The target is glutathione-specific gamma-glutamylcyclotransferase from Alphaproteobacteria.

Target sequence: MAGWRQGSDLWVFAYGSLMWNPDFGHAEARTAKLWGYHRAMCILSYQWRGTPQRPGLVMGLDRGGSCRGRAFRVAAPQVPEVMEQVYRREMPTGVYIPRFLPAVLDDGRRAEVWAFVARRDHPQYLGGAGPEQQAALIRQGHGQAGPCRDYLANTIAQMEMLGLGGESLRRLLLLVDGG

Starting binder sequence: NNKPEKELTDEEWDELYDFALLYREKDPDIYFGIYEVIDDFAYGYSEKKLIEKAEKKKAESEELYEALLEFIELINK

The two are predicted to dock like this:
């Protein structure tokens, strides 16, 4: 995998469902602040939280800022298998780009984390949408994994349980429910 | 989503991230410092405030300070 220092442990960064459902073995888990990208509802969903005719929205990392999330340390012998597993999970349509980015762990350690950021030139990327447009998409979205509204609500609940904030997403959920 | 004081094009943002990559292997302190500036810029820090924060690093490392100033100039190019 490009950018991995071969033979080293890997920090996998999670900002969405991976935060509570990583599905891979790890030796350590930390809360972390990733620099360079922020969490946003910026990815159109045509299958899992919407349809092609009535898309929903799902989470991505968009350029600029920072993001509080979780980092999972994978021991070096397991890294190739875990990287393949996570890549396959995150890349069905090519909407994300894997990056190594700087982060600070909750114990003060600096680490590079492996994260999937939004590909801004992908047809599924929705940049610059205001909260009313976002709310309309989330309200309408129903896909194979259920309502997009429930996806947003569940994400907020998990972020609050982890102490990661979520106030702006909660305001967005109020717009979804109020409309 | 905080809004930066200056709006940049996609190409200008790419240039910032490419600048940071120059230091990924050769100077981790500069690499991390540049990303901290990216975060402050995205939050809305003015050029003056970015420079003031970089100046606090000068006593630690002249090279770090000089690289951060060069990066701030790139933001405001």
């Amino acid at each position: 995998m490009a950018g991995w220092r071969q033979g080293s442990d890997l920090w996998v960064f999670a900002y969405g469902s991976l935060m509570w459902n990583p599905d891979f073995g790890h030796a350590e888990a930390r809360t972390a602040k990733l620099w360079g990208y922020h969490r946003a509802m910026c990815i159109l969903s045509y299958q899992w939280r919407g349809t092609p005719q009535r898309p929903g929205l799902v989470m991505g990392l968009d350029r600029g800022g920072s993001c509080r999330g979780r980092a999972f340390r994978v021991a070096a012998p397991q890294v190739p298998e875990v990287m393949e597993q996570v890549y396959r999970r995150e890349m069905p349509t090519g909407v994300y780009i894997p990056r190594f980015l700087p982060a600070v762990l909750d114990d003060g350690r600096r680490a590079e984390v492996w994260a999937f950021v939004a590909r801004r030139d992908h047809p599924q990327y929705l940049g610059g949408a205001g909260p009313e447009q976002q709310a309309a998409l989330i309200r309408q979205g129903h896909g194979q994994a259920g309502p997009c509204r429930d996806y947003l609500a569940n994400t907020i609940a998990q972020m609050e349980m982890l102490g990661l904030g979520g106030e702006s997403l909660r305001r967005l959920l109020l717009l979804v429910d109020g409309g | 989503n905080n809004k930066p004081e200056k709006e940049l094009t996609d190409e200008e943002w790419d240039e910032l991230y490419d600048f940071a990559l120059l230091y990924r292997e050769k100077d981790p302190d500069i690499y991390f410092g540049i990303y901290e500036v990216i975060d402050d810029f995205a939050y809305g820090y003015s050029e003056k405030k970015l420079i003031e924060k970089a100046e606090k690093k000068k006593a630690e490392s002249e090279e770090l300070y000089e690289a951060l100033l060069e990066f701030i100039e790139l933001i405001n190019k």

All structures and binding changes here are computational predictions, not experimental observations.

In the starting binder, Phe32 rests against the target's Trp35, Pro102 and Arg110, and Ala42 against its Gly64. F32W/A42P: keep or toss, going by predicted binding?

Toss; modelled binding worsens greatly. Trp32 adds contact with the target's Glu112, while Pro42 moves to its His38 and the binder's Asp39 loses contacts nearby. Proline may strain the second helix, but the two mutations cannot be judged separately.

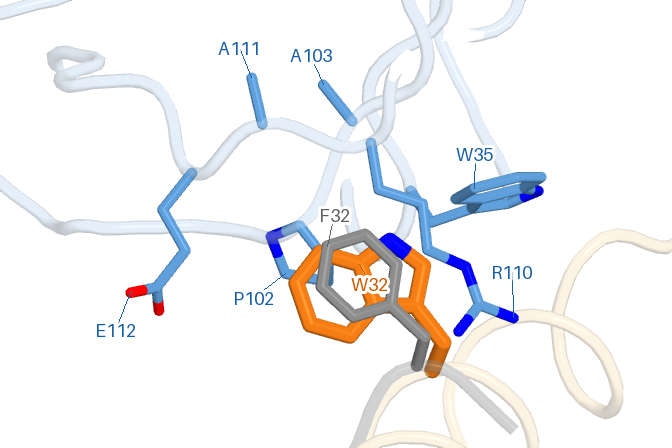
F32W is shown with target Trp35, Pro102, Arg110 and Glu112, with the old side chain gray, the new one orange and target residues blue. These views use one predicted model apiece and draw its polar contacts as dashes; the text follows the consensus of the predictions, so the two can differ.

Tyr17, in the binder's first helix, touches the target's Gly36, Tyr37 and Arg63 and hydrogen-bonds to the Gly36 and Gly64 backbones. Would you expect Y17F to make a weaker binder?

Not weaker, just about equivalent in the prediction, so the starting design stays. Phe17 still meets Tyr37 and Arg63 but forms neither hydrogen bond, suggesting that the hydroxyl is dispensable.

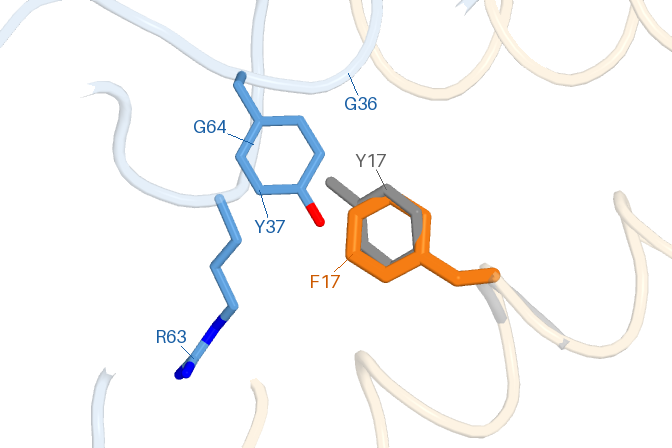
Y17F is shown with target Gly36, Tyr37, Arg63 and Gly64.

The binder's Phe32 lies against the target's Trp35, Pro102 and Arg110. True or false: F32Y strengthens predicted binding.

True, modelled binding improves, and this becomes the best design so far. Tyr32 keeps those contacts, touches the target's Ala103 and hydrogen-bonds to the backbones of Ala103 and Ala111. The hydroxyl probably anchors a ring that already fits.

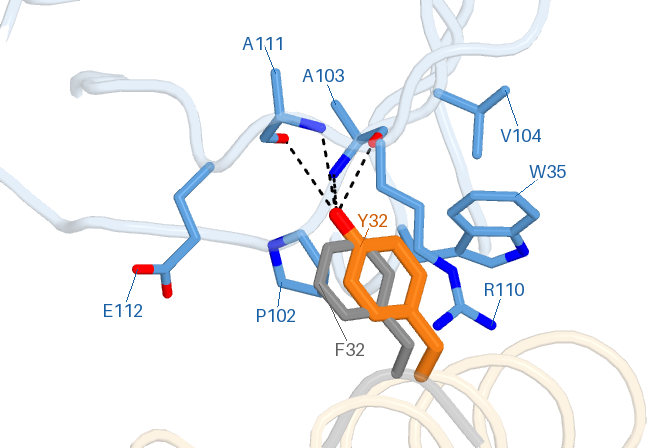
F32Y is shown with target Trp35, Pro102, Ala103, Arg110 and Ala111.

Alongside that anchored Tyr32, the binder's Asp39 forms a salt bridge with the target's Lys33, hydrogen-bonds to Ser66 and touches Trp35 and Gly65. Is predicted binding lost with Y32H/D39N?

Yes, it declines, and both mutations are dropped. His32 reaches only Pro102 and Arg110, while neutral Asn39 retains the Ser66 bonds but not the salt bridge. Either loss could be responsible.

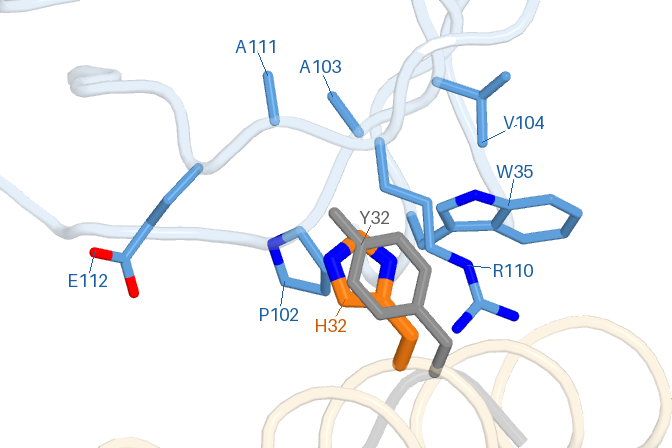
Y32H is shown with target Trp35, Pro102, Ala103, Arg110 and Ala111.

The binder's Tyr17 sits among the target's Gly36, Tyr37, Arg63 and Gly64. Y17M: keep or toss, as far as the model can tell?

Either; predicted binding is about the same, and Tyr17 stays. Met17 finds no lasting partner, so the ring itself seems optional, although new contacts from the binder's Asn1 to the target's His38 and Arg39 may compensate.

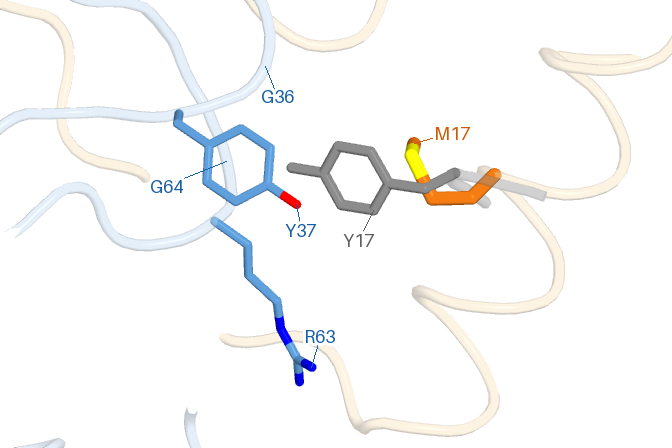
Y17M is shown with target Gly36, Tyr37, Arg63 and Gly64.

Leu16, in the binder's first helix, has no stable contact with the target, whereas Tyr32 bonds to the target's Ala103 and Ala111 backbones. Might L16I/Y32F make a weaker binder in the model?

Yes, a much weaker one is predicted, and it is discarded. Phe32 gives up both hydrogen bonds, undoing the earlier gain. Ile16 also stays off the interface, though its branching near the backbone may suit the helix less well.

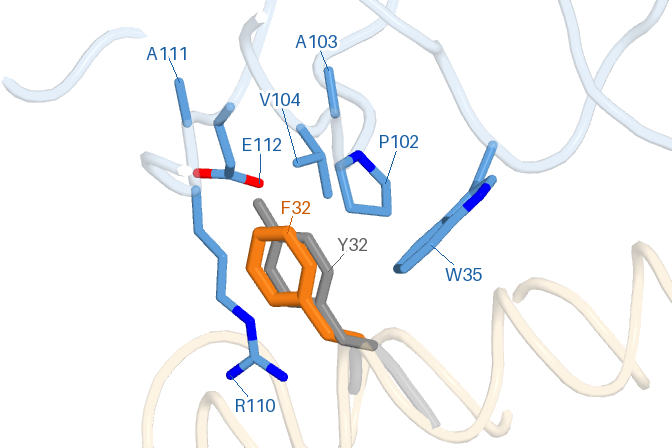
Y32F is shown with target Trp35, Pro102, Ala103, Arg110 and Ala111.

The binder's Tyr17 touches the target's Tyr37 and Arg63 and bonds to Gly36 and Gly64. True or false: Y17R strengthens computed binding.

False; computed binding gets far weaker, so Tyr17 remains. Arg17 loses those contacts and lies near the target's Arg99. Since methionine also loses them at little cost, repulsion between positive charges is the likelier cause.

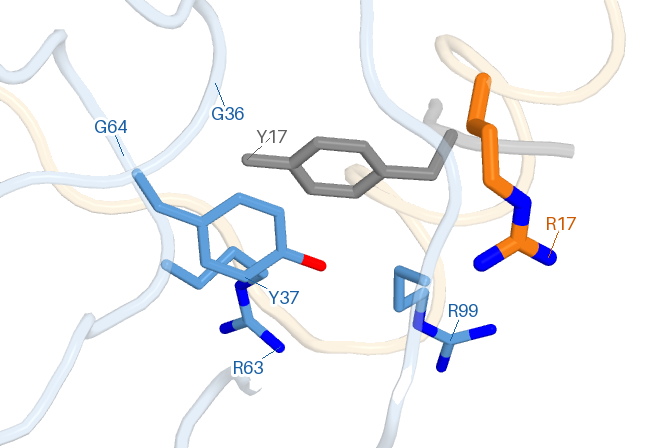
Y17R is shown with target Gly36, Tyr37, Arg63, Gly64 and Arg99.

Pro28, in the binder's second helix, only grazes the target's Arg110, while Asp39 engages its Lys33 and Ser66. Is modelled binding lost with P28F/D39V?

Yes, it declines, and the pair is set aside. Phe28 meets the target's Arg110, Ala111 and Glu112, but Val39 makes neither salt bridge nor hydrogen bonds. The binder also shifts, and its Tyr32 loses both backbone bonds. These polar losses plausibly outweigh the added packing.

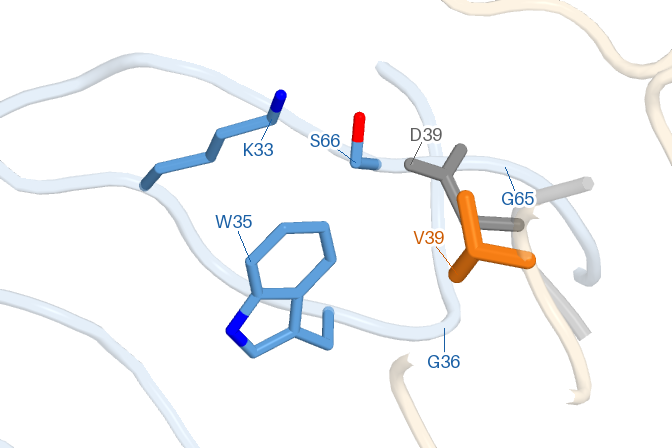
D39V is shown with target Lys33, Trp35, Gly65 and Ser66.

The binder's Tyr35 nestles against the target's Trp35, Gly36, Leu101 and Pro102, one helical turn from the hydrogen-bonded Tyr32. Y32F/Y35F: keep or toss, on predicted binding?

Toss; the prediction worsens. Phe35 preserves its predecessor's contacts, while Phe32 loses the bonds to the target's Ala103 and Ala111. Given the result for F32Y alone, position 32 is the likely cause.

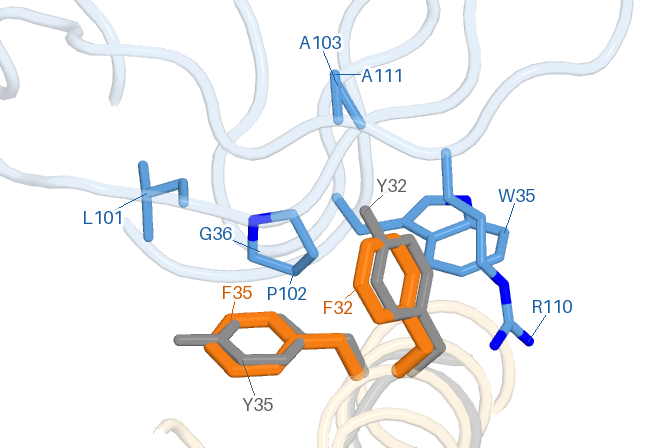
Y32F/Y35F is shown with target Trp35, Gly36, Leu101, Pro102, Ala103 and Ala111.

The binder's Tyr17 bonds to the target's Gly36 and Gly64, and Asp39 to its Lys33 and Ser66. Would you expect Y17H/D39N to weaken the binder?

Yes, predicted binding is far weaker, and neither mutation is kept. His17 merely brushes the target's Arg99 and Leu101. Asn39 loses the salt bridge and the bond to Ser66's backbone. Every trial replacing Asp39 fares worse, hinting that its charge matters, though none changes it alone.

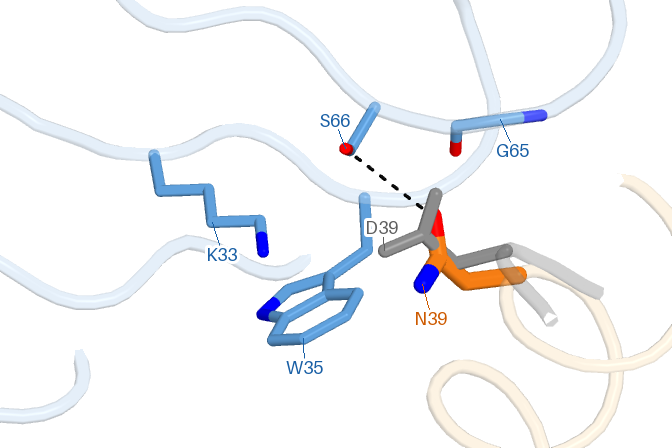
D39N is shown with target Lys33, Trp35, Gly65 and Ser66.

The binder's Asp29 pairs with the target's Arg110, and Tyr17 contacts its Gly36, Tyr37, Arg63 and Gly64. True or false: Y17F/D29E strengthens modelled binding.

False; modelled binding gets weaker, so both are dropped. Phe17 retains the packing without the hydrogen bonds, and Glu29 retains the salt bridge. Y17F alone made little difference in the starting design, so suspicion falls on the longer glutamate, but the contacts offer no clear explanation.

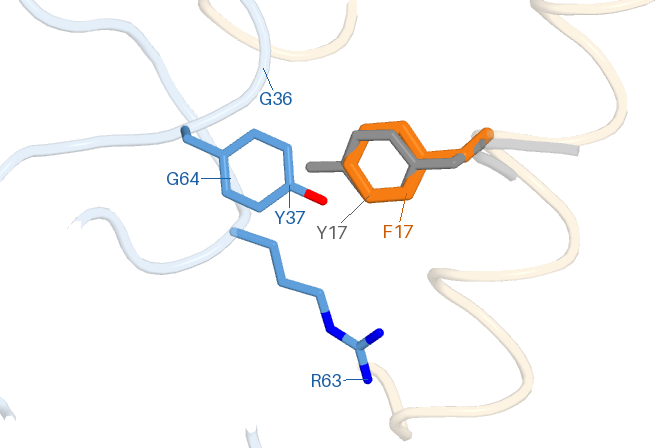
Y17F is shown with target Gly36, Tyr37, Arg63 and Gly64.

Ala42, in the binder's second helix, touches only the target's Gly64. Is predicted binding lost with A42E?

Yes, it falls sharply, and Ala42 stays. Glu42 touches both Gly64 and Gly65, so lost contact is not the explanation. Its carboxylate may be partly shielded from water without gaining a positive partner.

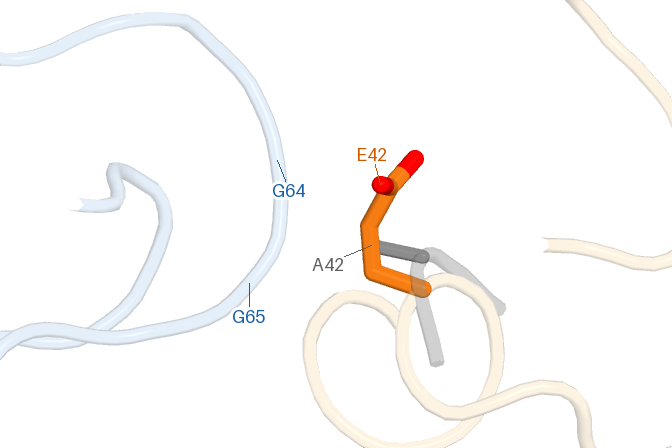
A42E is shown with target Gly64 and Gly65.

The binder's Arg24 forms a salt bridge with the target's Glu112 and bonds to its Gly3 backbone, close to the like-charged Arg5. Tyr32 spans the target's Trp35, Pro102, Ala103, Arg110 and Ala111. R24K/Y32N: keep or toss, according to the model?

Toss; predicted binding is far worse. Lys24 retains only the salt bridge, and Asn32 touches only Arg110. Losing the ring and its hydrogen bonds probably hurts, but R24K may contribute.

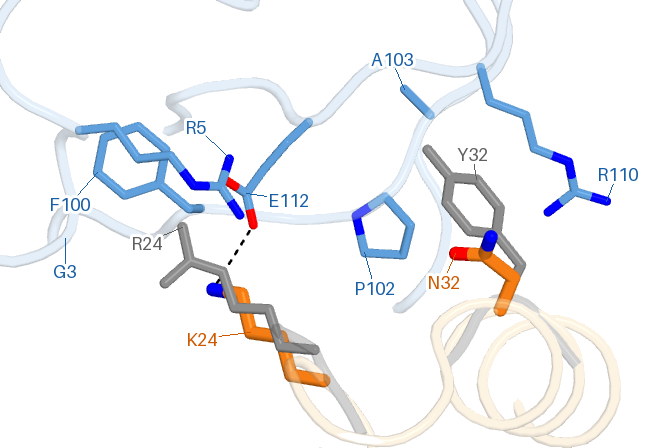
R24K/Y32N is shown with target Gly3, Arg5, Pro102, Ala103, Arg110 and Glu112.

Leu21, in the binder's first helix, has no consistent partner on the target, and Ala42 meets only the target's Gly64. Might L21D/A42Y make a weaker binder in the model?

Not weaker; predicted to be stronger, in fact, and both mutations join F32Y in the best design so far. Asp21 forms a salt bridge with the target's Arg99, which also gains a hydrogen bond from the binder's Tyr35. Tyr42 covers the target's His38, Gly64 and Gly65 and hydrogen-bonds to His38. Charge pairing and a flat ring over exposed glycine backbone could both help; their shares are unknown.

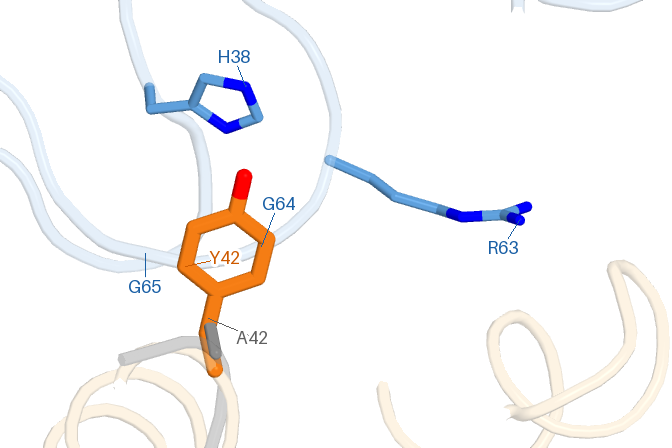
A42Y is shown with target His38, Gly64 and Gly65.

Ile38, in the binder's second helix, lightly brushes the target's Gly36 and Gly65. True or false: I38Y strengthens predicted binding.

False; it gets weaker in the model, and Ile38 is retained. Tyr38 lies against Gly36 and Gly64 and bonds to the Gly64 backbone. However, the binder's Trp13 loses Gly64, its Asp10 loses the target's Arg120, and its Tyr35 loses the bond to Arg99. The larger ring may crowd out existing interactions.

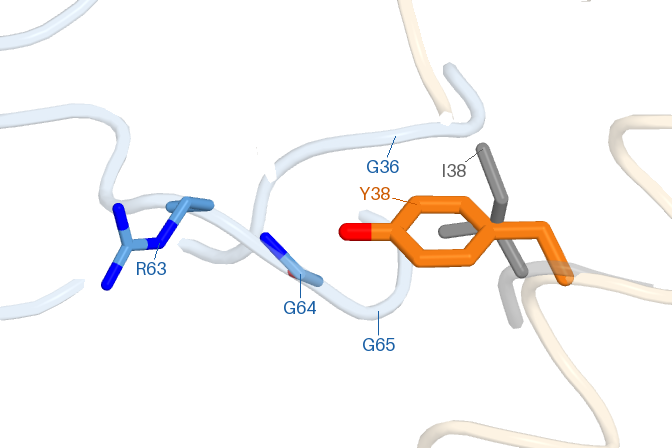
I38Y is shown with target Gly36, Arg63, Gly64 and Gly65.

The best design overall carries L21D/F32Y/A42Y and is predicted to bind far better than the start, with a confidently modelled interface.

Final binder sequence: NNKPEKELTDEEWDELYDFADLYREKDPDIYYGIYEVIDDFYYGYSEKKLIEKAEKKKAESEELYEALLEFIELINK

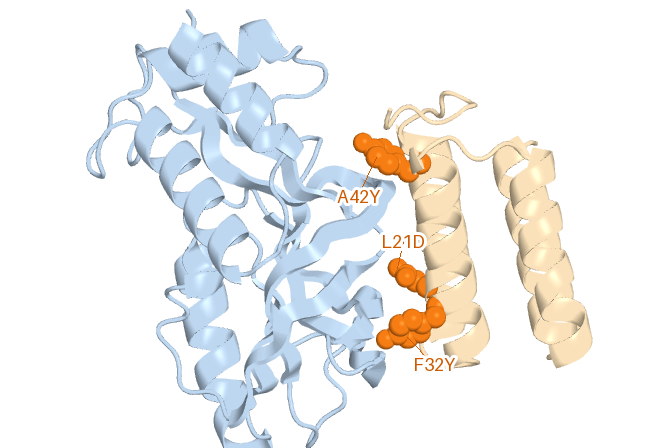
The final complex is shown with the target pale blue, the binder pale orange and the side chains that differ from the start as orange spheres.

The predictions favor a binder that lays aromatic rings across the target's Trp35 and Pro102 and meets its basic residues with acids. Tyrosine at binder position 32 has the clearest support, combining packing with backbone hydrogen bonds. Asp21 facing the target's Arg99 and Tyr42 beside its His38 are favored as a pair, and Asp39 appears worth keeping for its Lys33 and Ser66.

The binder's Trp13, Tyr31 and Tyr35 supply further packing, while Asp10, Arg24, Glu25 and Asp29 supply salt bridges, though none is tested alone. Binder position 17 tolerates phenylalanine or methionine. The predictions disfavor arginine there, glutamate at 42, tyrosine at 38 and loss of the hydroxyl at 32. Extra contacts appear to help only when they suit the target's chemistry and spare the interactions already in place.